The site on this EF-hand domain-containing protein poses a mixed chemical problem: a binder must cover aromatic and aliphatic side chains from several helices while accommodating the charged residues and loop backbones around them. The binder here is a 64-residue, two-helix minibinder. Every structure and binding outcome described comes from computational prediction, with nothing measured.

Target sequence: MGARSSRDTHENWDMNELSQATGVSPQQIQKIYQSFQQAAGRDGVLDQSEFAGLYSHFPGAQQQGPEYMQQQIPRLFRTFDRDRSGALSFDEFLNAIVMMNRNMPRQDRINFLVQQNNKQGRQQGDGRITPEYGHQVFRRLNDYYGLPPGTEHQCWKELDRNNRGYVTQNEFSQYISRQPVYNQRYQS

Starting binder: SPNLSLKQYIAIFRAYIYIFRFLQRELRRKGGNASEEDYRVYRDFKEDMSRFGDEFLEFLRENQ

This is the structural model for those sequences.
Amino acid sequence: MGARSSRDTHENWDMNELSQATGVSPQQIQKIYQSFQQAAGRDGVLDQSEFAGLYSHFPGAQQQGPEYMQQQIPRLFRTFDRDRSGALSFDEFLNAIVMMNRNMPRQDRINFLVQQNNKQGRQQGDGRITPEYGHQVFRRLNDYYGLPPGTEHQCWKELDRNNRGYVTQNEFSQYISRQPVYNQRYQS
Amino acid sequence: SPNLSLKQYIAIFRAYIYIFRFLQRELRRKGGNASEEDYRVYRDFKEDMSRFGDEFLEFLRENQ
């Protein structure tokens, strides 16, 4: 019996565990969700001028000088504009917050994301990861790491190469820990 | 900089996410042709994004 509509998937997070991992109360997480939902309408879409204003405050942009960045901003904006047609979901936003949290070792952050999705989205509840949830976890990871949409299908096929229709959480975690894209030294 | 609103924190962090994805795609597209400068830009940006994320979480904790 499916969960309710999984539009933004904030219902797929254990709020107490997310609160412990981030140090942010469940009430404040709800305020973020409400503010994010208000921005998800037309106000959540950045035009090039707004993008340029935000980008100019990044230290990397300041290191390159204003003329270089002015030449790059239209190119970066076109890339950004193309990708935002799929609008950033609240789930993807939360994933990034967790993955950027330097108070946790990286492997623990990844394991947290895997375990959160299992608790909320598993149909069986027996600790096995179904193809549906495995695809969701890979989609979240691959979006964070900037891999194209659809790559989650290949990841699942490689993980469940015997086509059992499930994997264990340990098998999932071991696969993730061995993939170069998730484990490059510059990504720690 | 410390007087950002919740809405501004969210907007800025969304922009960080999109640019971070772009930089990762560029490194993969270049593959073995990526220069040391390309990797330095990526690492500096990721560090800045992580630092902003820490600032955002601290803001949230202080305004509970």
């Amino acid at each position: 019996m499916g969960a309710r509509s999984s539009r933004d998937t904030h219902e797929n997070w254990d709020m107490n565990e997310l609160s412990q991992a981030t140090g942010v109360s469940p009430q404040q997480i709800q305020k973020i969700y409400q503010s994010f939902q208000q921005a998800a309408g037309r106000d959540g879409v950045l035009d090039q001028s707004e993008f340029a204003g935000l980008y100019s405050h990044f230290p990397g942009a300041q290191q390159q000088g204003p003329e270089y960045m002015q030449q790059q901003i239209p190119r970066l904006f076109r890339t950004f504009d193309r990708d935002r047609s799929g609008a950033l979901s609240f789930d993807e936003f939360l994933n990034a917050i967790v993955m950027m949290n330097r108070n946790m070792p990286r492997q623990d952050r990844i394991n947290f994301l895997v375990q959160q999705n299992n608790k909320q989205g598993r149909q069986q509840g027996d600790g096995r990861i179904t193809p549906e949830y495995g695809h969701q976890v890979f989609r979240r990871l691959n979006d964070y790491y900037g891999l194209p949409p659809g790559t989650e299908h290949q990841c699942w096929k490689e993980l469940d190469r015997n086509n059992r229709g499930y994997v264990t959480q340990n098998e999932f975690s071991q696969y993730i820990s061995r993939q170069p894209v998730y484990n490059q030294r510059y990504q720690s | 900089s410390p007087n950002l609103s919740l809405k501004q924190y969210i907007a800025i962090f969304r922009a960080y996410i999109y640019i971070f994805r772009f930089l990762q795609r560029e490194l993969r597209r270049k593959g073995g042709n990526a220069s040391e400068e390309d990797y330095r830009v990526y690492r500096d940006f990721k560090e800045d994004m992580s630092r902003f994320g820490d600032e955002f979480l601290e803001f949230l904790r202080e305004n509970q």

Each candidate is made from, and compared with, the best design so far, called the parent sequence. Substitutions always refer to the binder.

Q: Binder Glu26, in the first helix, only grazes target Arg75. What does E26W do?

A: Computed binding goes down. No reliable placement of the binder emerges, so contacts cannot explain the loss.

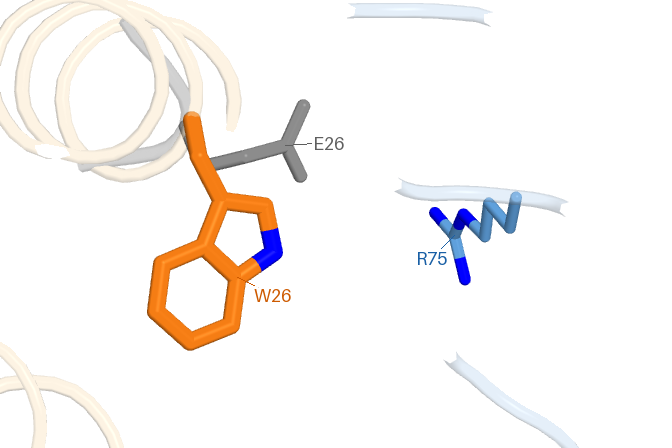
E26W overlaid on the parent pose near target Arg75, with the old side chain gray, the new one orange and target residues blue. These views use one predicted model apiece and draw its polar contacts as dashes; some don't hold up in repeat predictions, and the text doesn't count them.

Q: In the second helix, binder Arg40 hydrogen-bonds to target Gln63. How does R40K fare?

A: Predicted binding is essentially unchanged, and the parent sequence stays. Lys40 finds no lasting partner, suggesting that the hydrogen bond contributes little.

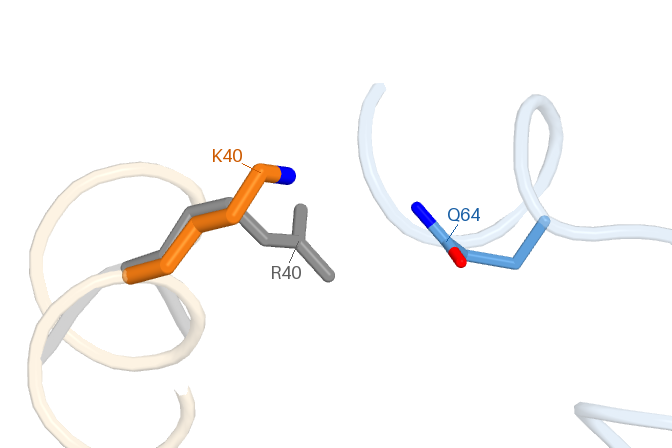
R40K near target Gln64, with the old binder overlaid on the new pose.

Q: Binder Arg28 touches target Leu147 and hydrogen-bonds to the backbone of Tyr145 and Gly146, while binder Tyr39 rests against target Tyr186. What follows from R28L + Y39F?

A: The pair is expected to reduce affinity. Both substitutions remove hydrogen-bonding groups, but the modelled pose is too uncertain to establish a cause.

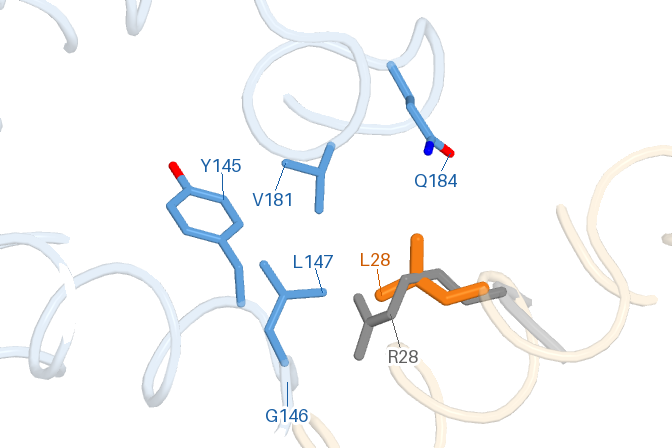
R28L with target Tyr145, Gly146 and Leu147.

Q: Binder Tyr18, in the first helix, lies against target Phe80, Asp83, Arg84 and Leu88, hydrogen-bonding to the Leu88 backbone. What happens with Y18K?

A: Computed binding goes up, and this candidate becomes the parent sequence. The binder shifts, with Lys18 retaining target Phe80 and hydrogen-bonding to the Gly86 backbone. A flexible chain ending in a positive charge may suit this loop's carbonyls and nearby aspartate better than a ring does.

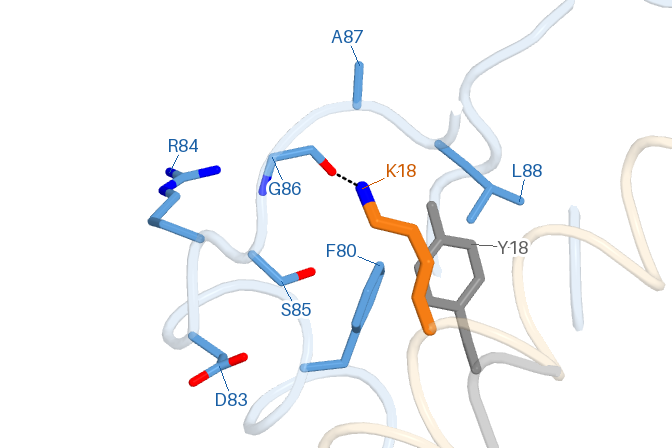
Y18K with target Phe80, Asp83, Gly86 and Leu88.

Q: Binder Lys46, in the second helix, now brushes target Tyr186, Gln187 and Ser188. What is the effect of the charge reversal K46E?

A: Predicted binding is weaker. Glu46 holds no persistent contact, and some contacts near the binder's N-terminus disappear. An acid may be unwelcome beside the target's C-terminus, though the local evidence is thin.

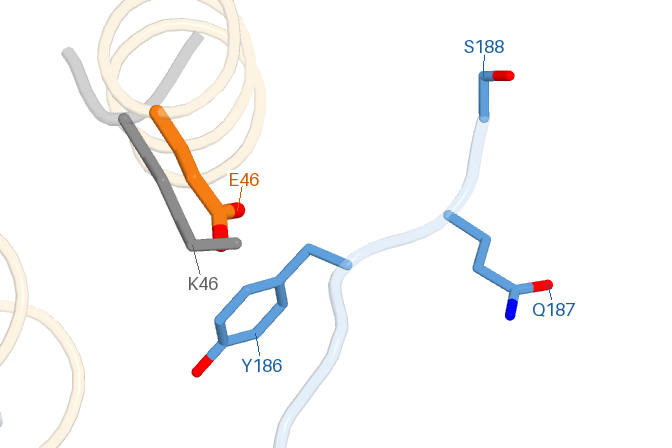
K46E with target Tyr186, Gln187 and Ser188.

Q: Binder Ile10, in the first helix, sits among target Ile32, Ser35, Phe36 and Phe93. How does I10Y compare?

A: Computed binding goes down sharply. Tyr10 keeps both target phenylalanines but loses Ile32 and Ser35, and binder Arg14 loses target Phe36. The ring is probably too bulky for this pocket.

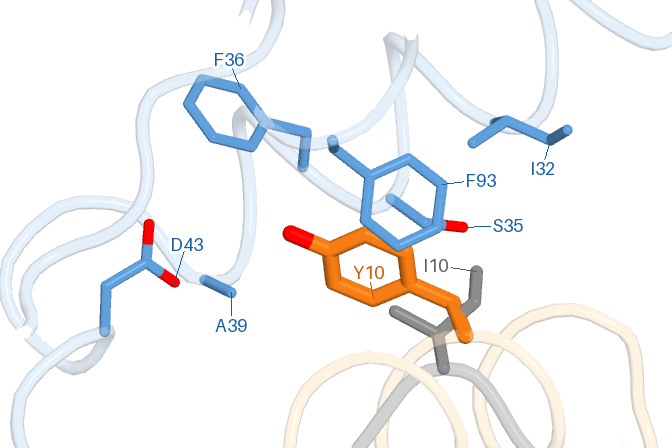
I10Y with target Ile32, Ser35, Phe36 and Phe93.

Q: Binder Leu6 touches target Lys31, Ile32 and Ser35. The binder's terminal Gln64 meets target Gln28 and hydrogen-bonds to both the side chain and backbone of Ser25. What does L6F + Q64N do?

A: It is expected to reduce affinity. Phe6 loses target Ser35, and Asn64 keeps only the bond to the target Ser25 side chain. Either the ring's shape or the amide's shorter reach could be responsible.

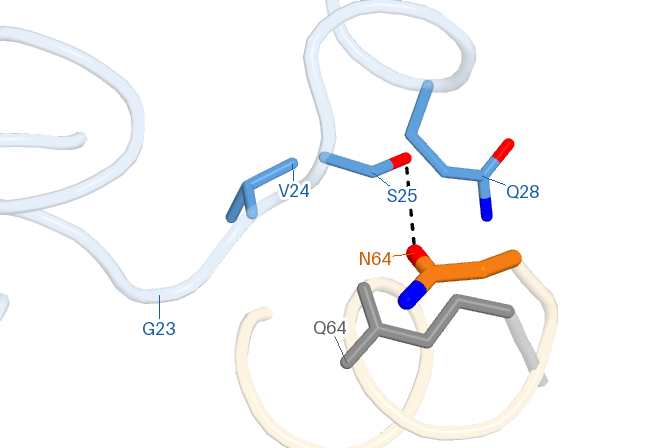
Q64N with target Ser25 and Gln28.

Q: What happens when I10A shortens binder Ile10, which contacts target Ile32, Ser35, Phe36 and Phe93?

A: Predicted binding is weaker. Ala10 scarcely reaches target Ser35 and loses the hydrophobic partners, so a methyl group probably leaves the pocket underfilled.

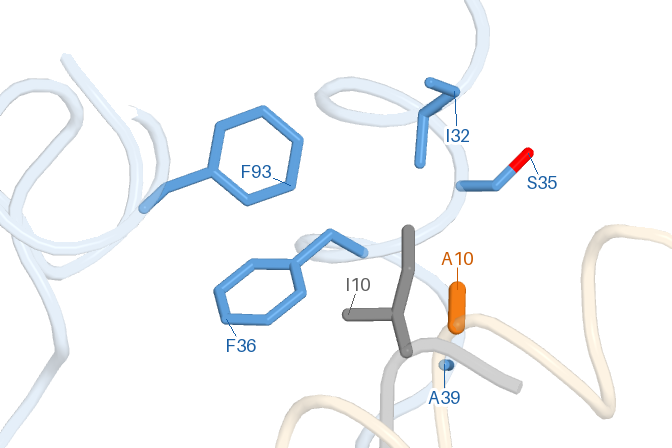
I10A with target Ile32, Ser35, Phe36 and Phe93.

Q: In the first helix, binder Arg14 lies along target Phe36, Leu88 and Phe93 and hydrogen-bonds to the Ala39 backbone. Binder Phe22 touches target Thr79 and Asp83. How does R14W + F22K fare?

A: Computed binding goes down. Trp14 keeps target Phe36 and Leu88 but loses Phe93 and the hydrogen bond, while Lys22 moves to target Phe80 and bonds to its backbone. Arginine's combination of a long stem and polar tip may be missed, although neither substitution is tested alone.

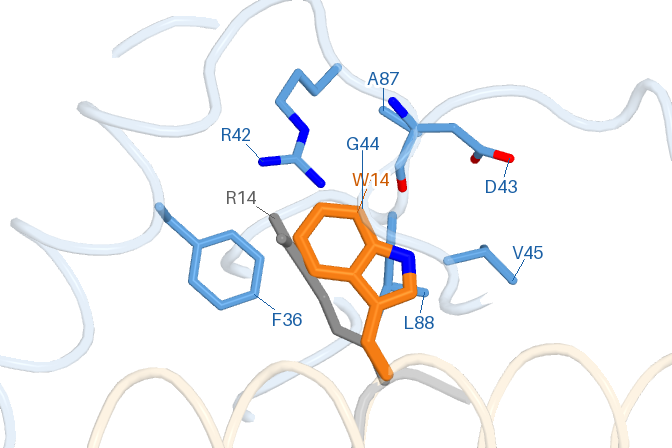
R14W with target Phe36, Asp43 and Leu88.

Q: Binder Gln24 touches target Tyr145 and hydrogen-bonds to Gln187, while binder Tyr42 leans on target Tyr186 and bonds to its backbone. What comes of Q24R + Y42L?

A: Together they are expected to reduce affinity. Arg24 switches to target Tyr144, bonding to its backbone, and Leu42 touches target Tyr186 without a hydrogen bond. The new polar contact may not repay those lost.

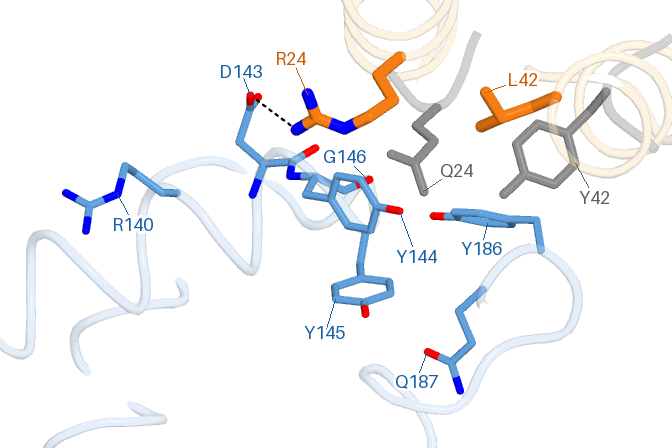
Q24R + Y42L with target Tyr144, Tyr145, Tyr186 and Gln187.

Q: Binder Phe45, in the second helix, contacts target Leu76. What does adding a hydroxyl through F45Y do?

A: Predicted binding is weaker. The pose shifts, and Tyr45 meets target Phe58 instead. The hydroxyl may be costly to accommodate in nonpolar surroundings.

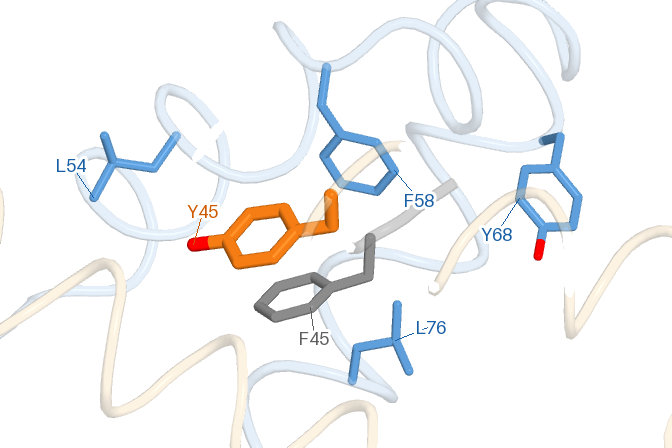
F45Y with target Phe58 and Leu76.

Q: Binder Lys7 forms a salt bridge with target Asp43, and binder Ile10 occupies the pocket of target Ile32, Ser35, Phe36 and Phe93. How does K7N + I10V compare?

A: The pair is expected to enhance affinity, and both substitutions enter the parent sequence. Asn7 hydrogen-bonds to target Ser35, while Val10 keeps all its pocket partners except Ile32. Valine plausibly fills enough space without crowding, but the gain cannot be assigned to either substitution.

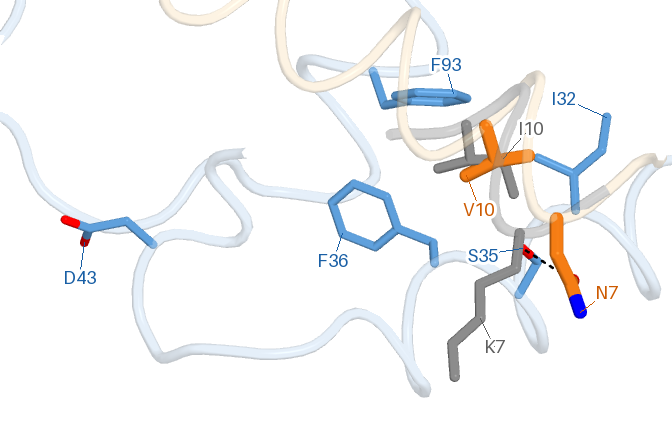
K7N + I10V with target Ser35, Phe36, Asp43 and Phe93.

Q: Binder Leu23, in the first helix, rests against target Leu76. What is the effect of L23R?

A: Predicted binding is stronger, so Arg23 is carried forward. It only skims target Leu76 and Thr79, which does not explain the gain. The benefit may be indirect: binder Ala15, Lys18 and Ile19 gain contacts with target Phe80, Asp83 and Phe51, respectively, although some others disappear.

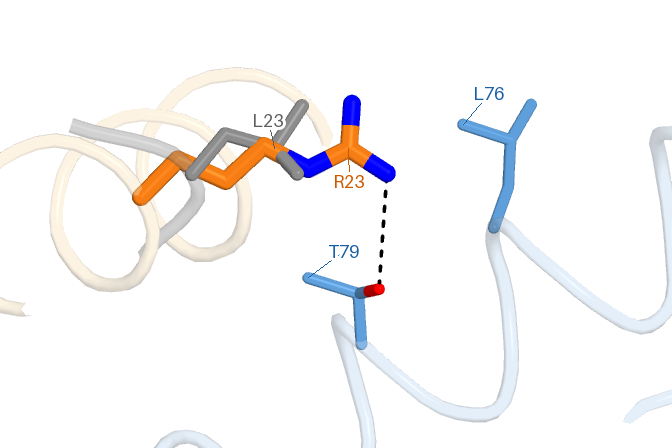
L23R with target Leu76 and Thr79.

Q: Binder Tyr16 now has no stable partner. Binder Arg28 forms salt bridges with target Asp143 and Glu152 and touches Pro149 and the like-charged Arg139. What does Y16I + R28M do?

A: Computed binding goes down. In a shifted pose, Ile16 reaches target Phe51 and Met28 touches target Leu147. Losing the salt bridges is a plausible cause, though Y16I may contribute.

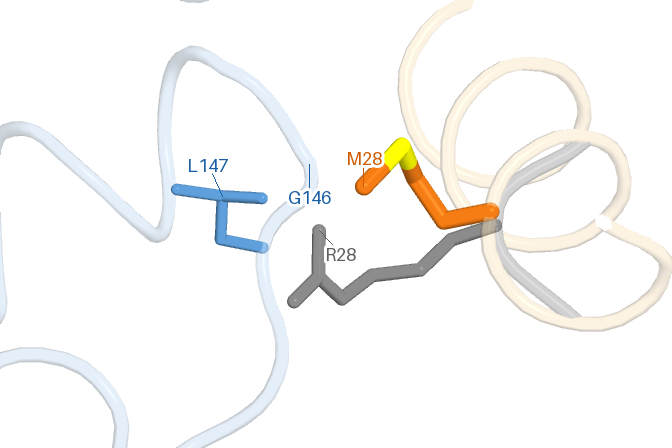
R28M near target Gly146 and Leu147, with the old binder overlaid on the new pose.

Q: Binder Ile12 contacts target Leu54 and Phe58, while binder Arg51 lightly brushes target Gly60 and Arg102. How does I12M + R51Y fare?

A: Predicted binding is much weaker. Met12 meets target Phe51, Leu54 and Tyr55, and Tyr51 meets target Gly60 and Gln63. Position 12 loses target Phe58, and binder Arg21 loses its salt bridge to target Asp83. These losses may matter but do not clearly explain so large a drop.

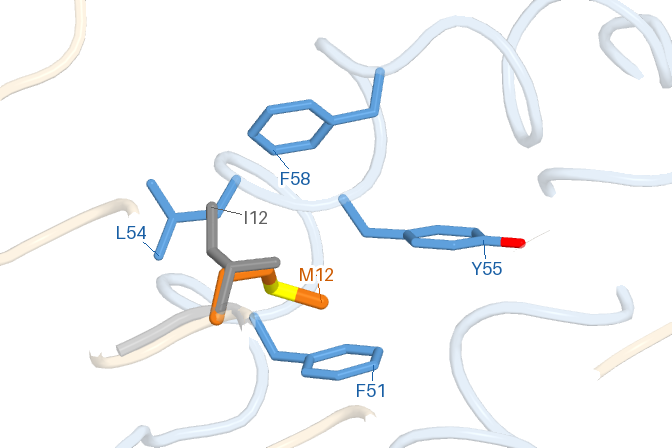
I12M with target Phe51, Leu54, Tyr55 and Phe58.

The best design overall carries K7N + I10V + Y18K + L23R. Its interface is modelled with confidence, and its predicted binding is far stronger than that of the starting binder.

Final sequence: SPNLSLNQYVAIFRAYIKIFRFRQRELRRKGGNASEEDYRVYRDFKEDMSRFGDEFLEFLRENQ

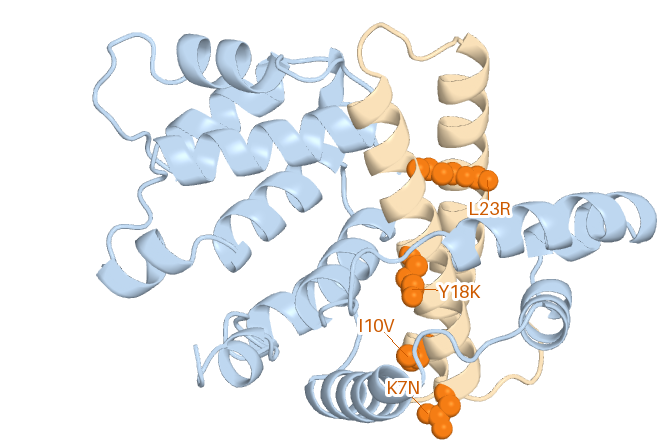
The final complex, with the target pale blue, the binder pale orange and the side chains that differ from the start as orange spheres.

The predictions favor a hydrophobic face on the binder's first helix. Binder Val10, Phe13 and Ile17 cover the surface around target Phe93, while binder Ile12 and Ile19 reach target Phe51, Leu54, Phe58 and Phe80. Position 10 appears to need a medium, branched side chain, with valine favored alongside a hydrogen-bonding Asn7.

Around that face, the models favor long, positively charged side chains. Binder Arg14 pairs with target Asp43, binder Lys18, Arg21 and Arg25 gather around target Asp83, and binder Arg28 bridges to target Asp143 and Glu152. Arginine is also preferred to leucine at binder position 23, despite little direct contact.

The predictions argue against tyrosine or alanine at binder position 10, tryptophan at 26, tyrosine at 45 and glutamate at 46. They also favor keeping binder Ile12, Arg14, Arg28 and the hydrogen-bonding Tyr42 and Gln64, though that evidence comes only from paired substitutions.